The binder covers a mostly helical surface of a PilT domain protein, where aromatic and aliphatic side chains lie among acidic ones and a few lysines. It is a 117-residue nanobody, and it reaches this surface mainly through CDR2, CDR3 and part of its framework. None of these designs has been made or tested: both the structures and the effects on binding are predictions.

Target sequence: MESYVFDTYAVLGYFLDEPSAETIAGILELAKNNQIRLYMSWINVGEVYYIIQRRYDRKIAIELVENIKAWPIELIKVSHEQVIVAGDIKAKYPMSLGDSYVAALTIQVRGVLLTADKEFQQLENRIIKIKWLRKHR

Starting nanobody: QVQLQESGGGLVQPGGSLRLSCAASGSISSKYDMGWYRQAPGKQREPVAISFSKGGLLYAEPVKGRFTISRDNAQNKVYLQMNSLKPEDTAVYYCWLLDYETFRRSWGQGTQVTVSS

Predicted structure:
Amino acid sequence: MESYVFDTYAVLGYFLDEPSAETIAGILELAKNNQIRLYMSWINVGEVYYIIQRRYDRKIAIELVENIKAWPIELIKVSHEQVIVAGDIKAKYPMSLGDSYVAALTIQVRGVLLTADKEFQQLENRIIKIKWLRKHR
Amino acid sequence: QVQLQESGGGLVQPGGSLRLSCAASGSISSKYDMGWYRQAPGKQREPVAISFSKGGLLYAEPVKGRFTISRDNAQNKVYLQMNSLKPEDTAVYYCWLLDYETFRRSWGQGTQVTVSS
């Protein structure tokens, strides 16, 4: 059973109907049918929350976070082991600390990262597998 | 699966009003989000208003205060009251539904709204 990891912009791209929204919808459907496992870090849920809060308001952001809890996606708390792995990645590769946590989760679950963030290209086929999403905004 | 049928589009003058309607039929669970997206010529489809299954409402910034989404769960219908219409509201408006039992999205065929003098 294959494992996938969502970053913040997979959720936002789905919600805002960006070009990859149909790809993301297909992944959610497969996860609902137990054909894949789908993961997301609570750090990225927190990013969805503040982005939606800034764009709309706090009430809408809370509602979206509550809706994500009903999605066929495992929401993962940050562990001590993830902190060390993320730190090792951050020390070796020029990327944000937040992106280093996404990479650490992807390694932990032996999964495929769904992202449009080109910052992850330097990790592809070295330490993580990536399924690239298209982003036009 | 789910079939969505929009109605209520048309030609209206700036400052006018329209009310869009969408009926959902077929295999619909008790938990679903429903709402409206729009696509202007040469642009991507974008969210306009969403009624979440848990009761929350979302409005795109350009339509806040002018558009009101409402929902009839007994008949699986959603409505969009569009007031103070502007030429930039001209688009095809699509009804949209996300069913939480399948996580499938459904789209209507679209209804044209044209705002011009």
């Amino acid at each position: 059973m294959e494992s996938y990891v969502f970053d913040t912009y997979a959720v936002l791209g789905y919600f805002l109907d960006e070009p990859s929204a149909e790809t993301i919808a297909g992944i959610l459907e497969l996860a609902k049918n137990n054909q894949i496992r789908l993961y997301m870090s609570w750090i990225n849920v927190g990013e969805v929350y503040y982005i939606i809060q800034r764009r709309y308001d706090r009430k809408i952001a809370i509602e979206l976070v509550e809706n994500i809890k009903a999605w066929p996606i495992e929401l993962i708390k940050v562990s001590h082991e993830q902190v060390i792995v993320a730190g090792d990645i951050k020390a070796k590769y020029p990327m944000s600390l937040g992106d280093s946590y996404v990479a650490a989760l992807t390694i932990q679950v032996r999964g495929v990262l769904l992202t449009a963030d080109k910052e992850f290209q330097q990790l592809e086929n070295r330490i993580i597998k990536i399924k690239w999403l298209r982003k036009h905004r | 699966q789910v079939q969505l049928q929009e109605s209520g589009g048309g030609l209206v003058q700036p400052g006018g009003s329209l009310r869009l309607s969408c009926a959902a039929s077929g295999s619909i669970s008790s938990k679903y989000d429903m709402g409206w997206y729009r696509q202007a010529p040469g642009k991507q489809r974008e969210p306009v208003a969403i009624s979440f299954s848990k009761g929350g409402l979302l409005y795109a910034e350009p339509v806040k205060g002018r558009f009101t989404i409402s929902r009839d769960n007994a008949q699986n219908k959603v409505y969009l009251q569009m007031n103070s219409l502007k030429p930039e509201d001209t688009a095809v408006y699509y009804c949209w539904l996300l069913d939480y039992e399948t996580f499938r999205r459904s789209w209507g065929q679209g209804t044209q709204v044209t705002v011009s003098s």

Residues are numbered sequentially along each chain, not by an antibody scheme. At the start, CDR2 residues F52 and L58 rest against the target's F15. In CDR3, F103 nestles among target L28, K32, W71 and P72, while R104 and R105 pair with acidic side chains. Each design modifies the running best, initially this nanobody.

## Design 1: F52→Y and L98→F

Combining F52→Y in CDR2 with L98→F in CDR3 ranks far worse than the start. The original side chains touch target F15 and Y14, respectively, but the altered nanobody cannot be placed reliably. Both replacements are larger, so crowding is possible, though neither can be singled out.

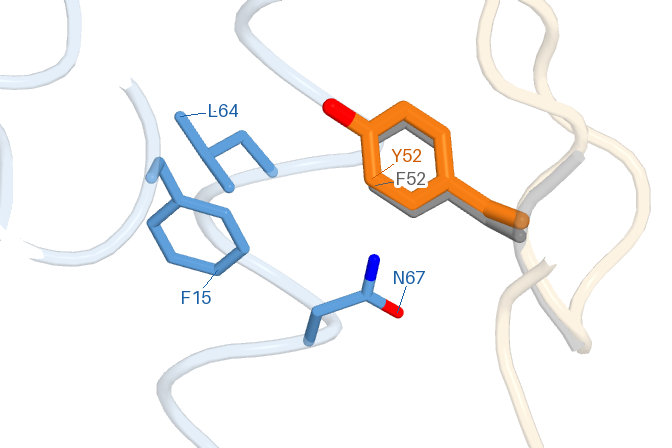
F52→Y near target F15, L64 and N67, with the old side chain in gray, the new one in orange and target residues in blue. The close-ups each come from a single predicted structure, whose polar contacts are dashed; the text counts only contacts that most of the models share.

## Design 2: L98→R

The CDR3 change L98→R comes out ahead in the prediction and becomes the running best. Leucine simply leans on target Y14, whereas arginine lies against both Y14 and F15 and hydrogen-bonds to their backbones. Its long stem and hydrogen-donating tip probably suit a site offering both aromatic rings and backbone carbonyls. Elsewhere, binder F52 gains contact with target I60 and L64, while binder Y37 loses its hydrogen bond to target F15.

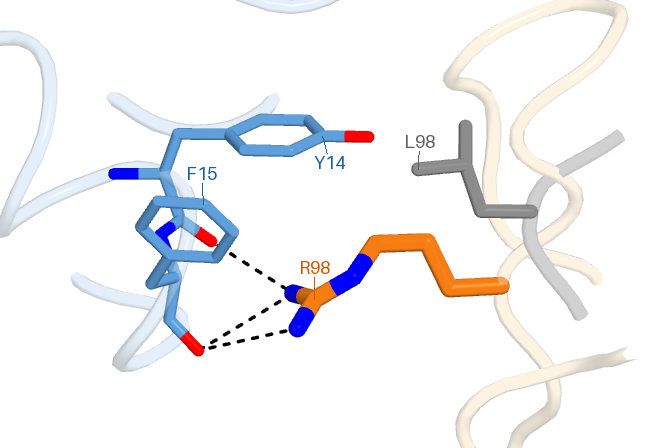
L98→R beside target Y14 and F15.

## Design 3: F52→I

With F52→I in CDR2, the design ranks worse than the running best. Phenylalanine spans target I60, E63 and L64, but isoleucine reaches only L64, and neighboring binder S53 loses its backbone hydrogen bond to E63. Hydrophobicity without the ring's reach seems insufficient here.

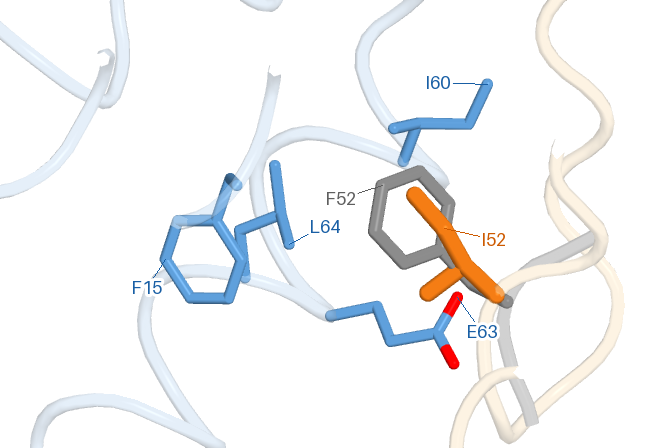
F52→I with target F15, I60, E63 and L64.

## Design 4: L58→R and R105→Y

L58→R in CDR2 plus R105→Y in CDR3 is far inferior by the score. Arginine 58 keeps leucine's contact with target Y56 and adds I60. Tyrosine 105 gives up a salt bridge to target D17 and touches A21 instead, while binder S53 and G56 lose backbone hydrogen bonds to target E63. The cost could come from these lost polar contacts or from putting a charge on a hydrophobic patch.

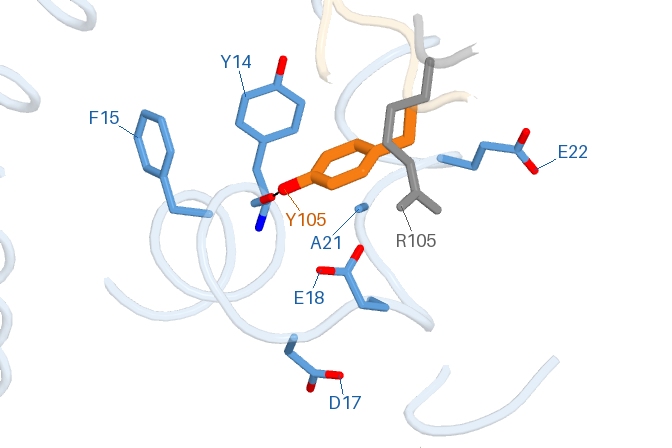
R105→Y near target residues including D17, A21 and E22.

## Design 5: Y59→F

Removing a CDR2 hydroxyl with Y59→F leaves the ranking about the same, and the change is not kept. Tyrosine only grazes target Y56 and phenylalanine has no consistent partner, suggesting that the hydroxyl contributes little.

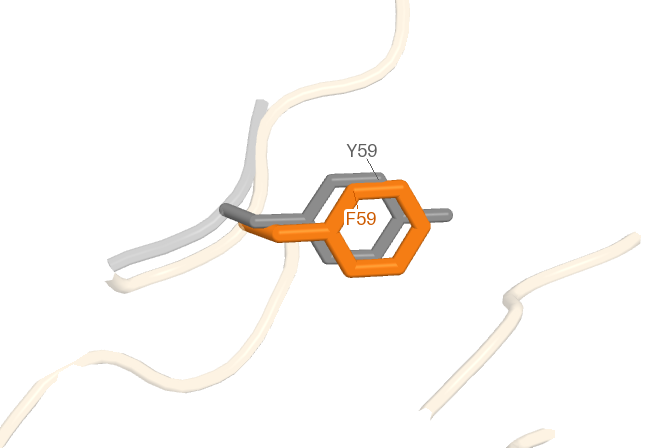
Y59→F, with no target residue near enough to show.

## Design 6: G56→Y and E101→Q

The pair G56→Y in CDR2 and E101→Q in CDR3 comes out behind in the prediction. Tyrosine meets target K59 and I60 but forfeits glycine's backbone hydrogen bond to E63. Neutral glutamine retains a backbone hydrogen bond to target K32 while losing the salt bridge to it. Either loss could outweigh the added packing.

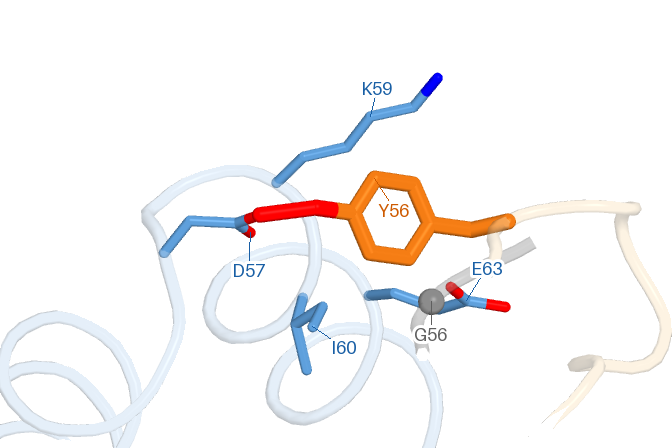
G56→Y alongside target D57, K59, I60 and E63.

## Design 7: F52→N

F52→N in CDR2 ranks far worse. Asparagine hydrogen-bonds to target E63, but the ring's packing across I60, E63 and L64 disappears, as do the backbone bonds from binder S53 and K54 to E63. Taken with the isoleucine result, this suggests that the ring both covers the helix and positions the loop against it.

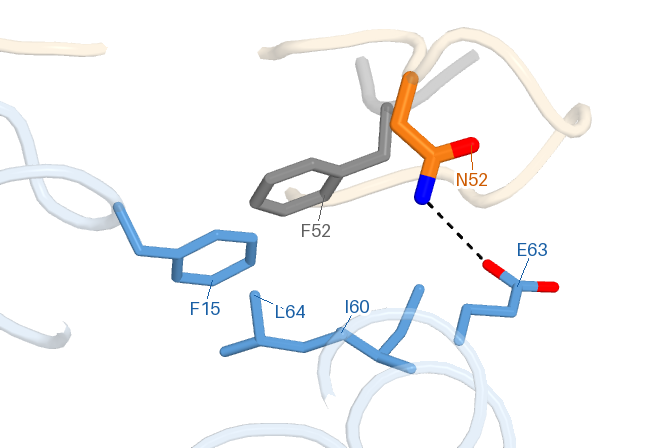
F52→N with target F15, I60, E63 and L64.

## Design 8: W96→F

At the base of CDR3, W96→F is about level with the running best, so tryptophan stays. Neither ring holds a steady contact with the target in this comparison. Shifts elsewhere may offset each other: binder W107 gains contact with target D17, for example, while binder R104 loses a salt bridge to target E22.

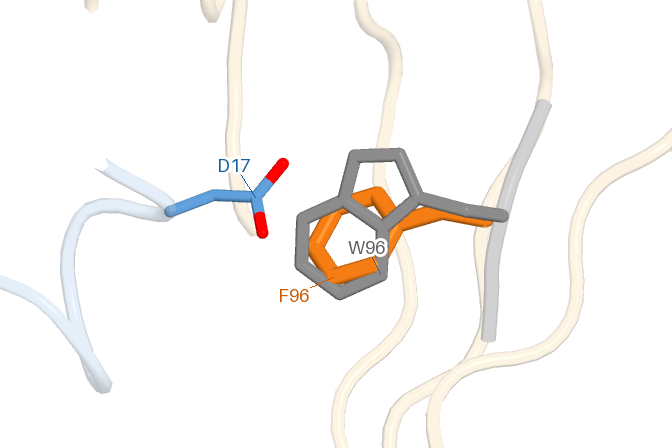
W96→F near target D17.

## Design 9: R98→L and Y100→F

Two CDR3 changes, R98→L and Y100→F, put the design far behind in the prediction. No dependable pose emerges. Leucine cannot reproduce arginine's hydrogen bonds to the backbone of target Y14 and F15, which is a likely cost. Tyrosine 100 only brushes target K32 and N67, yet its replacement may matter too, since the starting nanobody docks with L98.

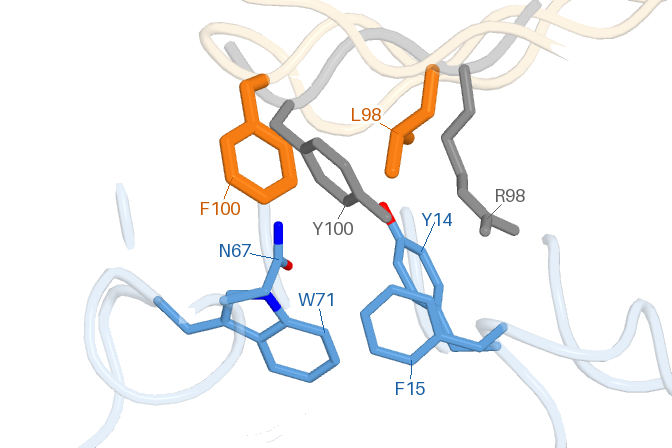
R98→L and Y100→F with target Y14, F15, N67 and W71.

## Design 10: I50→Y and S53→R

Making I50→Y and S53→R in CDR2 produces roughly a tie, and neither is carried forward. Where isoleucine skims target F15, tyrosine lies against L16 and hydrogen-bonds to its backbone. Arginine preserves serine's backbone bond to target E63 and adds a hydrogen bond to N67. The contacts do not explain why the ranking stays flat.

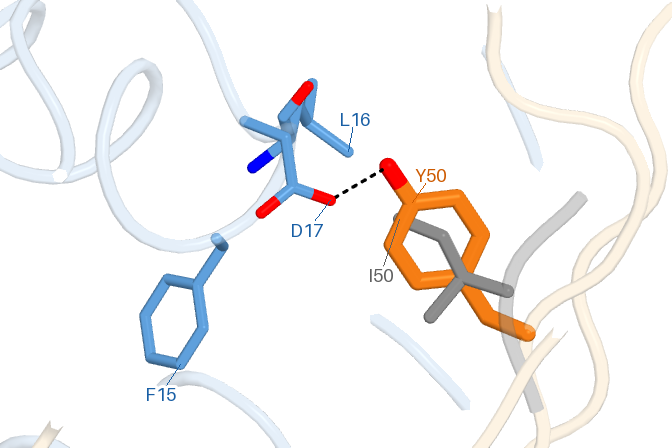
I50→Y beside target F15, L16 and D17.

## Design 11: L57→R

L57→R in CDR2 makes no clear difference to the ranking and is set aside. Both side chains hardly reach target I60, so this peripheral position appears to tolerate a charge, even though binder F52 loses its own contact with I60.

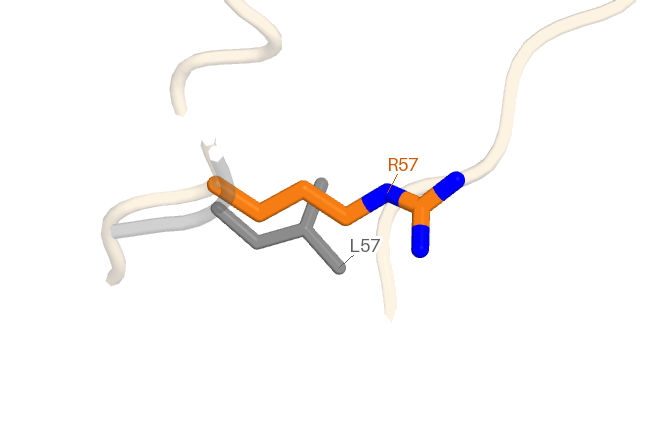
L57→R, with no target residue close enough to draw.

## Design 12: L58→V and R104→D

Together, L58→V in CDR2 and R104→D in CDR3 are far inferior by the score. The new pose is too uncertain to read. In the running best, L58 touches target Y56, while R104 rests on target A25 and forms salt bridges with E22 and E29. Aspartate would be expected to repel those glutamates, and the shorter valine may lose packing as well.

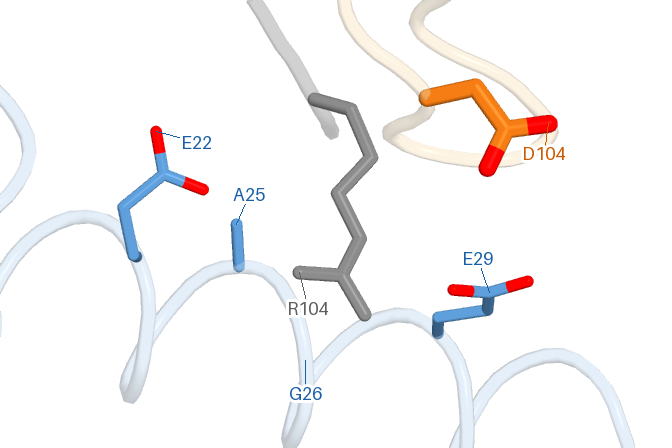
R104→D near target E22, A25, G26 and E29.

## Design 13: G56→A and E101→D

With G56→A in CDR2 and E101→D in CDR3, the design ranks better, and both changes join R98 in the running best. Alanine adds packing against target K59, I60 and E63 while keeping the backbone hydrogen bond to E63. Aspartate preserves both the backbone bond and the salt bridge to target K32, and binder G55 gains a backbone bond to target E63.

Unlike the tyrosine and glutamine of design 6, this pair adds packing without sacrificing those polar contacts. That may explain the gain, although each change's share is unknown.

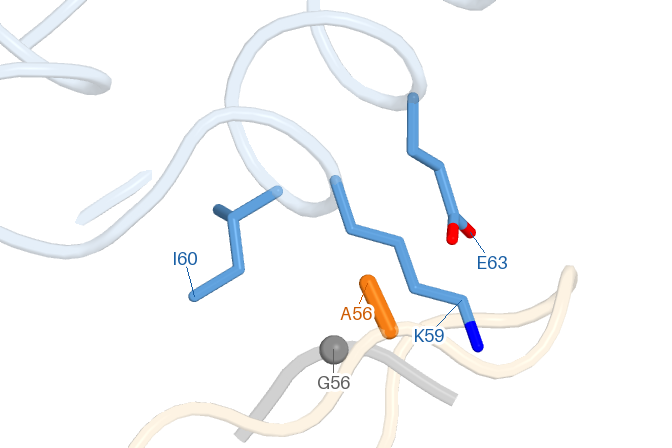
G56→A with target K59, I60 and E63.

## Design 14: Y100→N and R105→S

Y100→N and R105→S, both in CDR3, are together superior by the score and give a new running best. Asparagine abandons tyrosine's contacts with target Y14 and N67, and serine replaces arginine's salt bridge to target D17 with a hydrogen bond.

Meanwhile, binder R98 picks up a salt bridge to D17, binder W96 settles against the same aspartate, and framework Y37 hydrogen-bonds to the backbone of target L16. The smaller side chains may let their neighbors fit more closely, but neither can be credited alone.

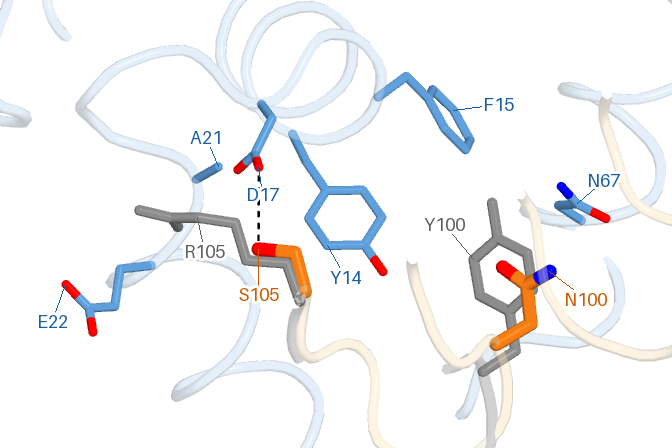
Y100→N and R105→S among target residues including Y14, D17 and N67.

## Design 15: K54→H and L58→F

The CDR2 pair K54→H and L58→F comes out far behind in the prediction. K54 contacts target E63, bonds to it through the backbone and also hydrogen-bonds to N67, whereas histidine scarcely reaches either. Phenylalanine keeps leucine's partners, target Y56 and I60, but binder S53 loses its bond to E63. A loosened hydrogen-bond network is a plausible cause, whether the histidine or the bulkier residue at 58 sets it off.

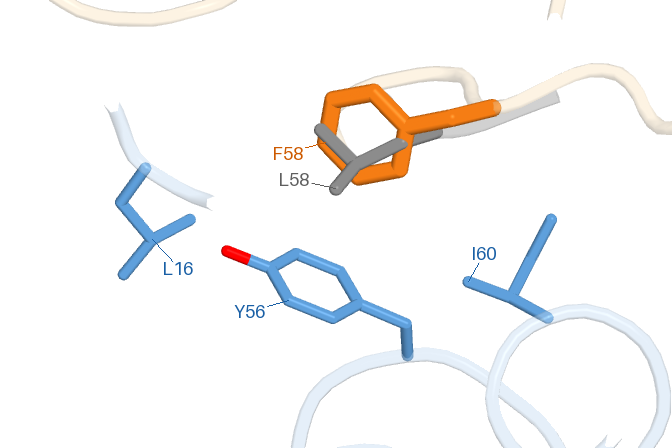
L58→F beside target L16, Y56 and I60.

## Design 16: F103→L and S105→D

Introducing F103→L and S105→D into CDR3 ranks far worse. F103 sits among target Y14, A25, L28, E29, K32 and P72, and S105 hydrogen-bonds to target D17. After the changes, the nanobody adopts a different pose in which neither position has a stable contact. Leucine may underfill the ring's site, and aspartate may repel D17.

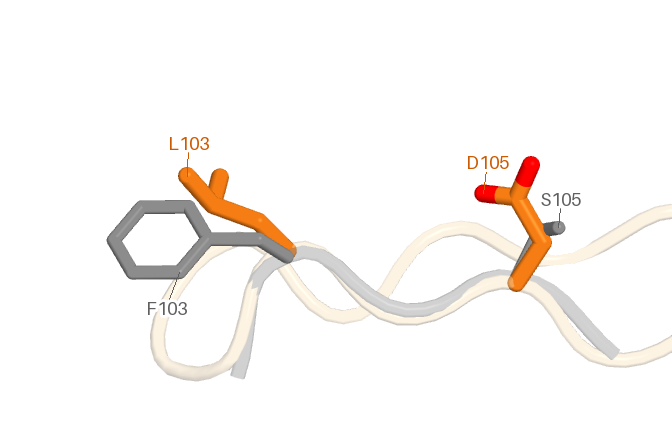
F103→L and S105→D, with the old binder overlaid on the new pose and no target residue near enough to show.

## What the predictions favor

The best design overall is design 14, which ranks far better than the start and carries G56→A, L98→R, Y100→N, E101→D and R105→S.

Final nanobody: QVQLQESGGGLVQPGGSLRLSCAASGSISSKYDMGWYRQAPGKQREPVAISFSKGALLYAEPVKGRFTISRDNAQNKVYLQMNSLKPEDTAVYYCWLRDNDTFRSSWGQGTQVTVSS

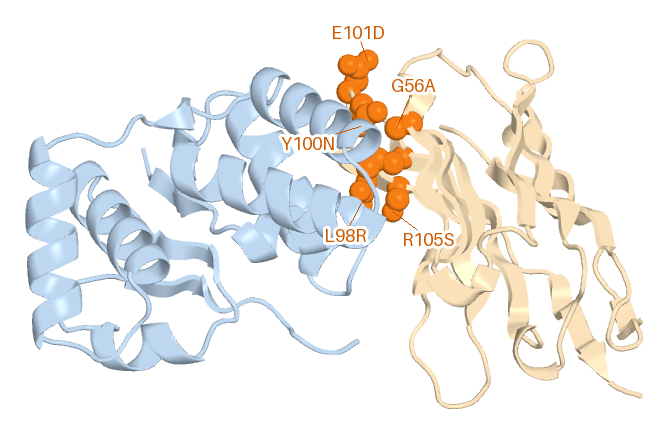
The final complex, with the target in pale blue, the binder in pale orange and side chains that differ from the start as orange spheres.

In CDR2, the predictions favor phenylalanine at 52 across target I60 and L64, with the backbone of binder residues 53 to 56 hydrogen-bonding to target E63. A small alanine fits at 56. Lysine at 54 and leucine at 58 are worth retaining, although their replacements appear only in paired changes.

In CDR3, the best-isolated gain is arginine at 98, which engages the backbone of target Y14 and F15. Paired changes also support phenylalanine at 103, an acidic residue at 101 near target K32, arginine at 104 near target E22 and E29, and small, neutral polar residues at 100 and 105.

The predictions argue against shrinking binder F52 and, less directly, against bulk at 56 or negative charge at 104 and 105. The changes tried at 50, 53, 57, 59 and 96 make little difference. On this surface, added contacts seem most useful when they preserve the aromatic packing and backbone hydrogen bonds already in place.